Student: The target is a bacterial mycothiol acetyltransferase: MQESQISPTLTFSQARPEDAEAIFALYRRAMVIGRQNGSSDWDESYPTREYLEEDLALGRLFVLRDGEMLVGAATLLETDDLDAEPLGWRDLRSCAPVRLCVAPEQQGRHLGELLMRRIMHYAKEQGYESMRLLAAVANPAANRLYTRMGFTCRGAVRLYETDFNAYELVL

The starting minibinder is: MSVIERLRSLRRKAKEDPELAEEARRLMEKYGITEEKLAEFQRFERRVANHDPFGIAAAAFKQVARRIFPNA

Backbone model:
Amino acid sequence: MQESQISPTLTFSQARPEDAEAIFALYRRAMVIGRQNGSSDWDESYPTREYLEEDLALGRLFVLRDGEMLVGAATLLETDDLDAEPLGWRDLRSCAPVRLCVAPEQQGRHLGELLMRRIMHYAKEQGYESMRLLAAVANPAANRLYTRMGFTCRGAVRLYETDFNAYELVL
Amino acid sequence: MSVIERLRSLRRKAKEDPELAEEARRLMEKYGITEEKLAEFQRFERRVANHDPFGIAAAAFKQVARRIFPNA
């Protein structure tokens, strides 16, 4: 409540090609801090500039700004053949948020949750009815995070002998 | 740096320096790494990454890499 009232200049919009350098710099800053903290597995192999450029070309990359300052980015994907897994999925048109990050110097403002909520709203406007994502069974923090965000576990899937809980949020 | 991370770095740089392509080829041969297995691992990574918005799935990548590249 107070942080959104303090920052009425927060805007969410589709990224433009001219944003590319600033967004990639954000990915690199998040990568460095995430590795130092152990909070993210991003590195030189992911996300690369190629992912960024593809997301921009397909119009699926979004940014959060505080005034002119870029403070977050996220990509919205169509889901893939995971939809065909025999899980408890609702029969809904789904999407997935990916490559979500917040500027490291902005942590503590709940901007990650805000960014997720804004991309959920956008997805609903585009006709998507749910979001689907995975969390490794062996990662309790990830599972608690998604449960706290309102996702429902629909079952588990085994990908290359690693078990993942499959989560869905109805939009 | 793991063998797979080193290999990926070499392959990226080889686009601008063909001599690094030969080093990458030697590394692949040494550890029995094929283009097919690299593609298999990339497909797995992409599938997980496309459903892992916060980038917190590292343990899964390491576990699968050990199975696809057992000598690395």

Tutor: All the structures and binding effects here are computed; none is measured.

Student: Which is predicted to bind more strongly, F54L or the starting sequence?

Tutor: The starting sequence. F54, in a binder loop, nestles among the target's L100, M116, L145, Y146 and M149. The candidate cannot be placed reliably, perhaps because the smaller leucine underfills that hydrophobic pocket in this sequence.

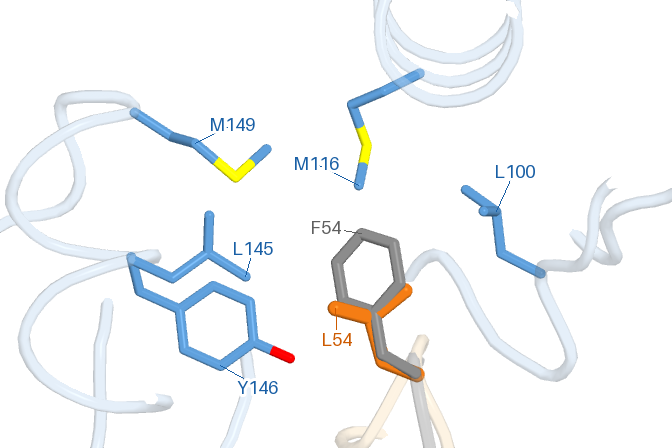
F54L beside target L100, M116, L145, Y146 and M149, with the old side chain gray, the new one orange and target residues blue. Throughout, dashed lines are the polar contacts of just the one model drawn; the text counts only contacts that most of the models share.

Student: Is H51Y/F54E an upgrade?

Tutor: No, a predicted downgrade, with an uncertain binding position. In the parent sequence, H51 of helix 3 touches target L82, L133 and L134, with a backbone hydrogen bond to L134. Tyrosine may fit poorly there, and glutamate may put charge into the pocket, but their effects are inseparable.

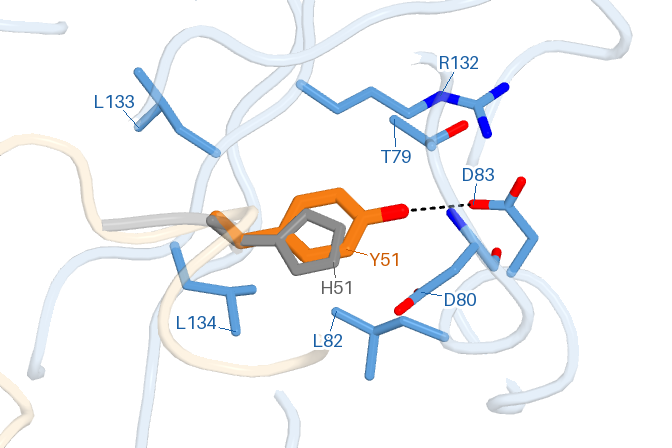
H51Y near target L82, L133 and L134.

Student: Does A49R damage the interface?

Tutor: No, it is predicted to benefit binding. Alanine in helix 3 touches target Y46. Arginine keeps that contact and adds a salt bridge to target D41, which plausibly outweighs binder R46 losing touch with target Y51. This becomes the parent sequence.

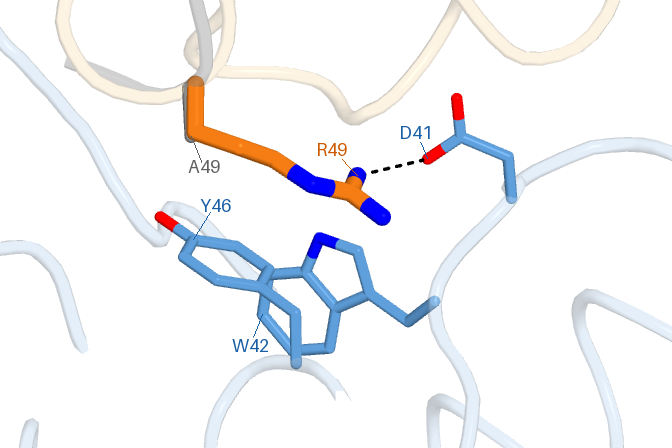
A49R near target D41, W42 and Y46.

Student: Would H51G/A57S be expected to raise or lower binding?

Tutor: Lower it, by prediction, and the model cannot settle on a placement. Glycine removes a side chain that now hydrogen-bonds to target D80 and rests against the leucines, and it may loosen the helix. Loop residue A57, whose backbone bonds to target D41, also changes, so the cause is unclear.

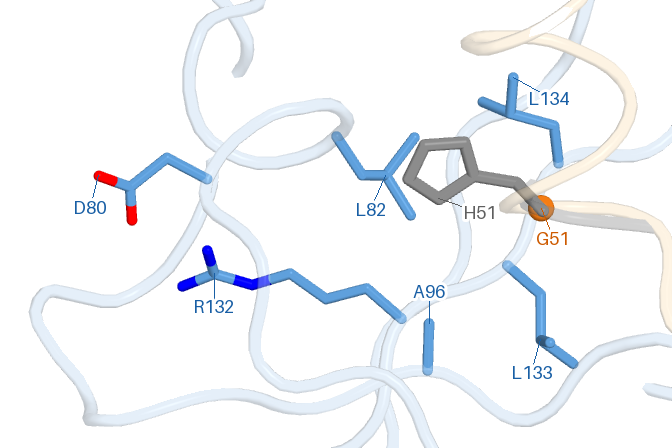
H51G near target D80, L82, L133 and L134.

Student: Does F54Y/A57V make a better or worse binder?

Tutor: Worse, in the predictions. Tyrosine still meets target L100, M116, L145 and Y146, and valine retains the backbone bond to D41, so the contacts don't explain it. A buried hydroxyl or a crowded loop might.

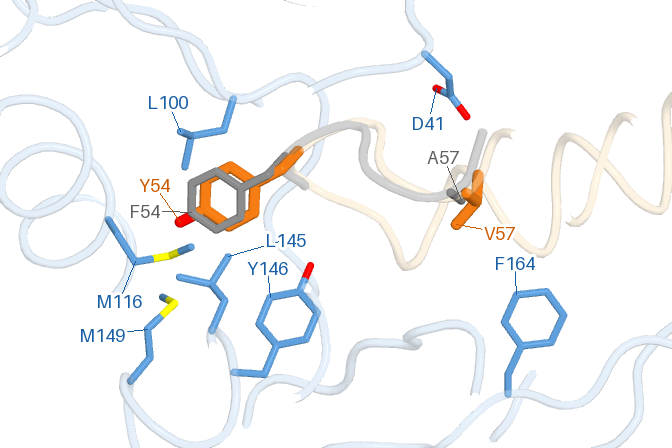
F54Y/A57V with target D41, L100, M116, L145 and Y146.

Student: Is predicted binding preserved, improved or reduced after N50K?

Tutor: Improved, as modelled. Asparagine in helix 3 lies against target L77, whereas lysine forms salt bridges with D80 and D81. Positive charge seems to suit this acidic patch. Elsewhere, binder E5 pairs with target R35, while binder R12 loses its bridge to target E44. K50 joins the parent sequence.

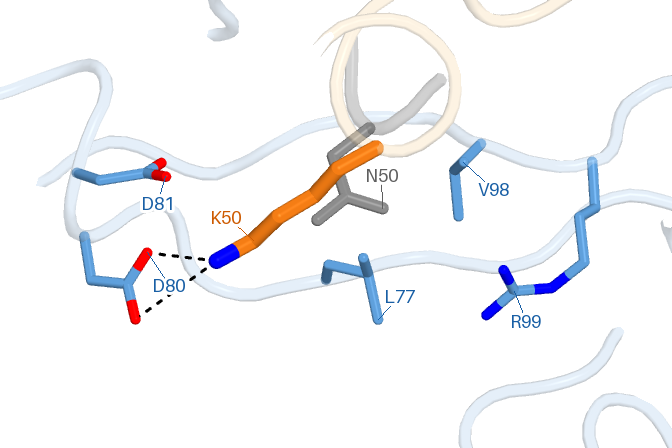
N50K near target L77, D80 and D81.

Student: How does F54L/I56H/A60E rank against the parent sequence?

Tutor: The candidate appears stronger in the model and takes over. L54 retains target Y146 but loses L100, G112 and M116. Loop residue 56 trades target A142 for S39, keeping its backbone bond to N139 but not D41. In helix 4, E60 extends alanine's contact with target F164 to A136 and T162. That reach may compensate for the emptier pocket, but no replacement can claim the gain alone. F54L, unfavorable earlier, is tolerated in this setting.

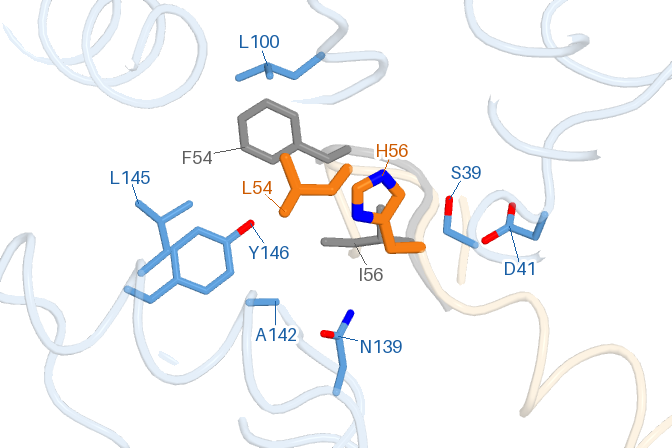
F54L and I56H with target S39, N139, A142 and Y146.

Student: Is Q63E an upgrade?

Tutor: No, a sideways move in predicted binding, so Q63 stays. This helix 4 glutamine touches target T162, while glutamate finds no lasting partner. That contact apparently contributes little.

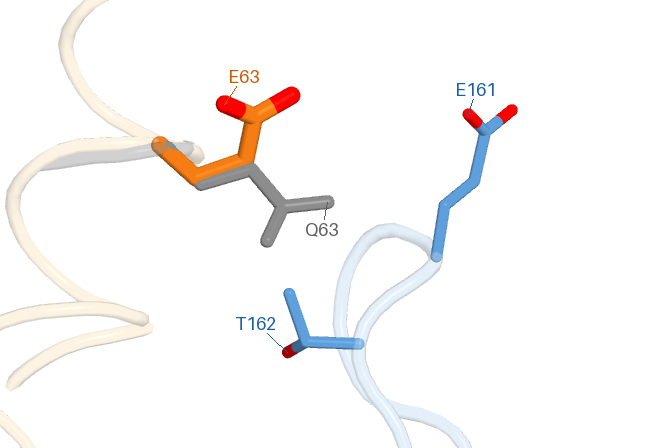
Q63E near target E161 and T162.

Student: Does E45R/H56W/Q63E harm the interface?

Tutor: Yes, binding is expected to suffer. In helix 3, R45 turns a like-charge encounter with target D43 into a salt bridge. W56 leaves target S39 for A141 and A142, keeping the N139 bond, and E63 again loses T162. These contacts don't explain the decline. Q63E alone is neutral, so suspicion falls on the others, perhaps the bulky tryptophan.

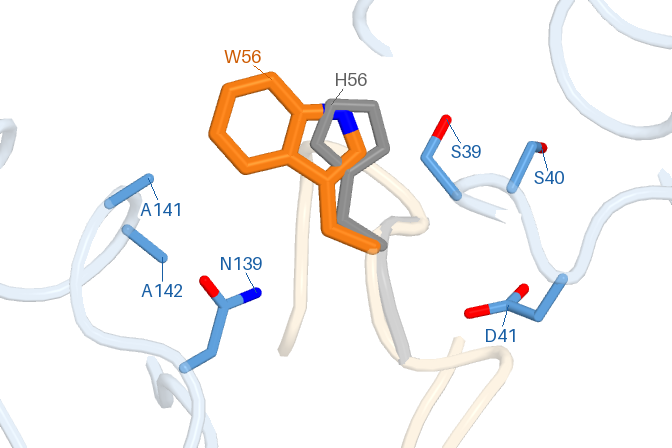
H56W near target S39, N139, A141 and A142.

Student: Is E23R predicted to raise or lower binding?

Tutor: Neither, most likely, and it isn't kept. Position 23, in helix 2, has no persistent target contact with either charge.

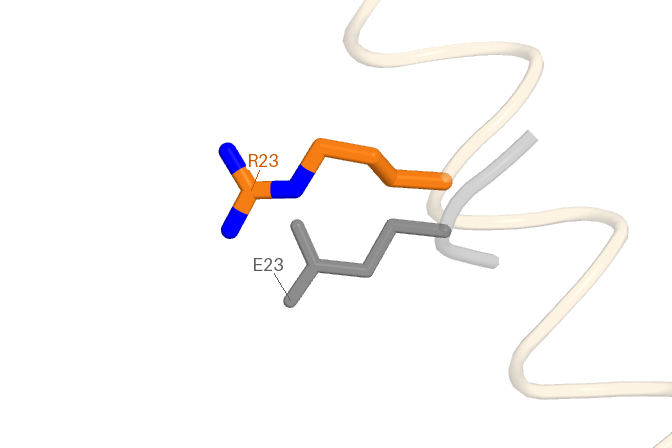
E23R, with no target residue close enough to draw.

Student: Is the binder better or worse with R47V?

Tutor: It stays comparable in the predictions, so R47 remains. Valine gives up this helix 3 position's salt bridges to target D81 and E85 but still touches L159. The bridges may be dispensable, or offset by new contacts such as binder A57 against target F164.

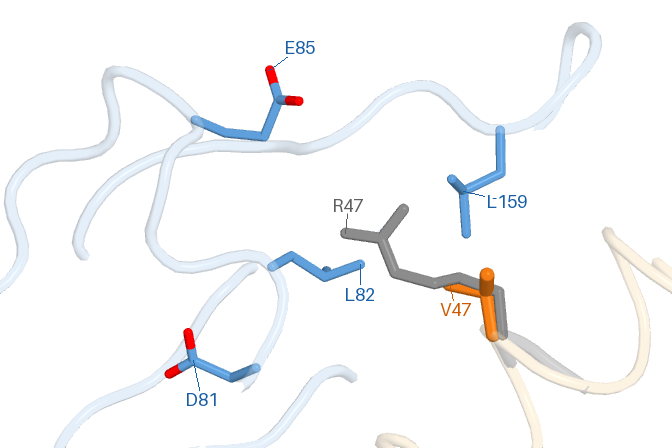
R47V near target D81, E85 and L159.

Student: What happens to binding after H56G/Q63F?

Tutor: It is predicted to improve, giving a new parent sequence. G56 drops the contact with target S39 but keeps the backbone bond to N139, and F63 rests on T162 as glutamine does. Binder L54 also reaches target L100, and binder A57 meets F164. Glycine may let the loop settle, or the ring may cover T162 better; neither is tested alone.

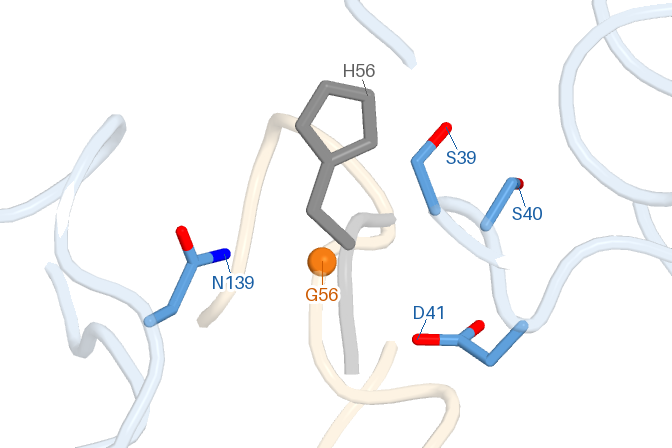
H56G near target S39, D41 and N139.

Student: Which is expected to bind more strongly, F63W or the parent sequence?

Tutor: They look equivalent in the model, and F63 stays. Tryptophan shifts from target T162 to E161, apparently exchanging one surface contact for another of similar value.

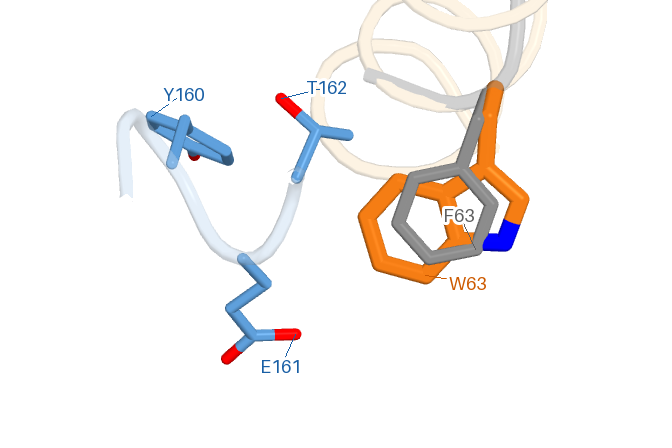
F63W near target Y160, E161 and T162.

Student: Is F44H/F61V an upgrade?

Tutor: No, a large predicted downgrade, with no dependable binding arrangement. F44 in helix 3 covers target L159 and Y160, and F61 in helix 4 lies against D41. Polar histidine and smaller valine may weaken those contacts or the binder's own fold, though either could dominate.

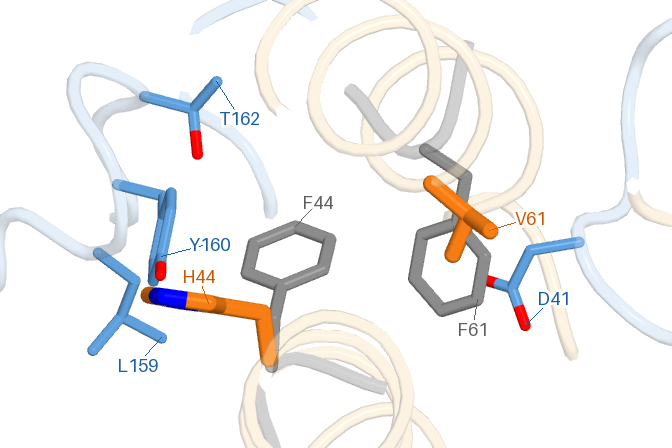
F44H/F61V laid onto the parent sequence's pose, with target D41, L159, Y160 and T162.

Student: Does L54I damage the interface?

Tutor: No, computed binding holds, and L54 stays. Isoleucine keeps target L100 but loses Y146, while binder P53 gains a backbone bond to target R99. These similarly sized hydrophobic residues seem interchangeable here.

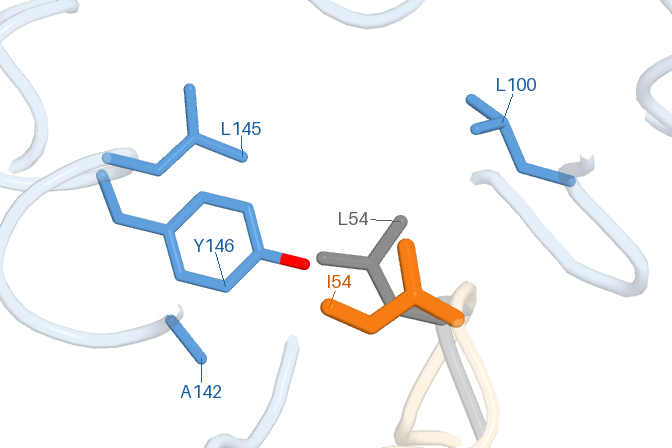
L54I near target L100, L145 and Y146.

Student: Which design is best overall?

Tutor: The one carrying A49R/N50K/F54L/I56G/A60E/Q63F. It has a confidently modelled interface and is predicted to bind far better than the start: MSVIERLRSLRRKAKEDPELAEEARRLMEKYGITEEKLAEFQRFERRVRKHDPLGGAAAEFKFVARRIFPNA

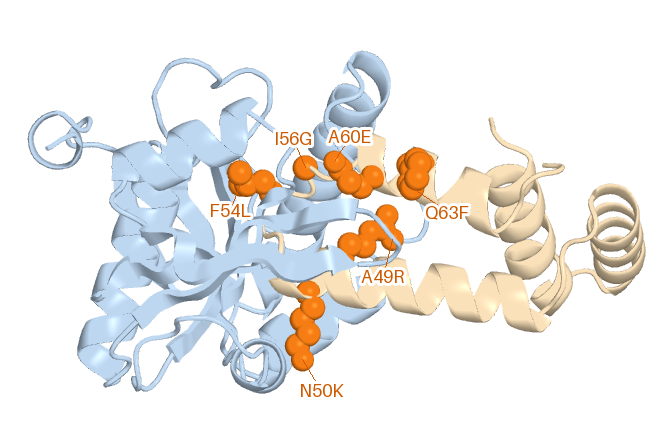
The final complex, with the target pale blue, the binder pale orange and side chains that differ from the start as orange spheres.

Student: What does this target want from a binder?

Tutor: The predictions favor positive side chains at binder positions 49 and 50, facing target D41 and D43, and D80 and D81, respectively. Salt bridges aren't always rewarded, though: those at 47 can go, and the candidate adding one at 45 fares worse.

They also favor keeping H51 against target L82 and L134, and a hydrophobic residue at 54 near L100. Phenylalanine is preferred there initially, while leucine or isoleucine serves in the later designs. The loop holds target D41, L100 and N139 through its backbone, and glycine suffices at 56. F44 covers target L159 and Y160, and F61 meets D41. E60 and F63 lie around target T162, though each arrives with other replacements and 63 tolerates variety.

The predictions disfavor replacing F44 and F61 together, and the combinations that replace H51, make 54 more polar or put tryptophan at 56.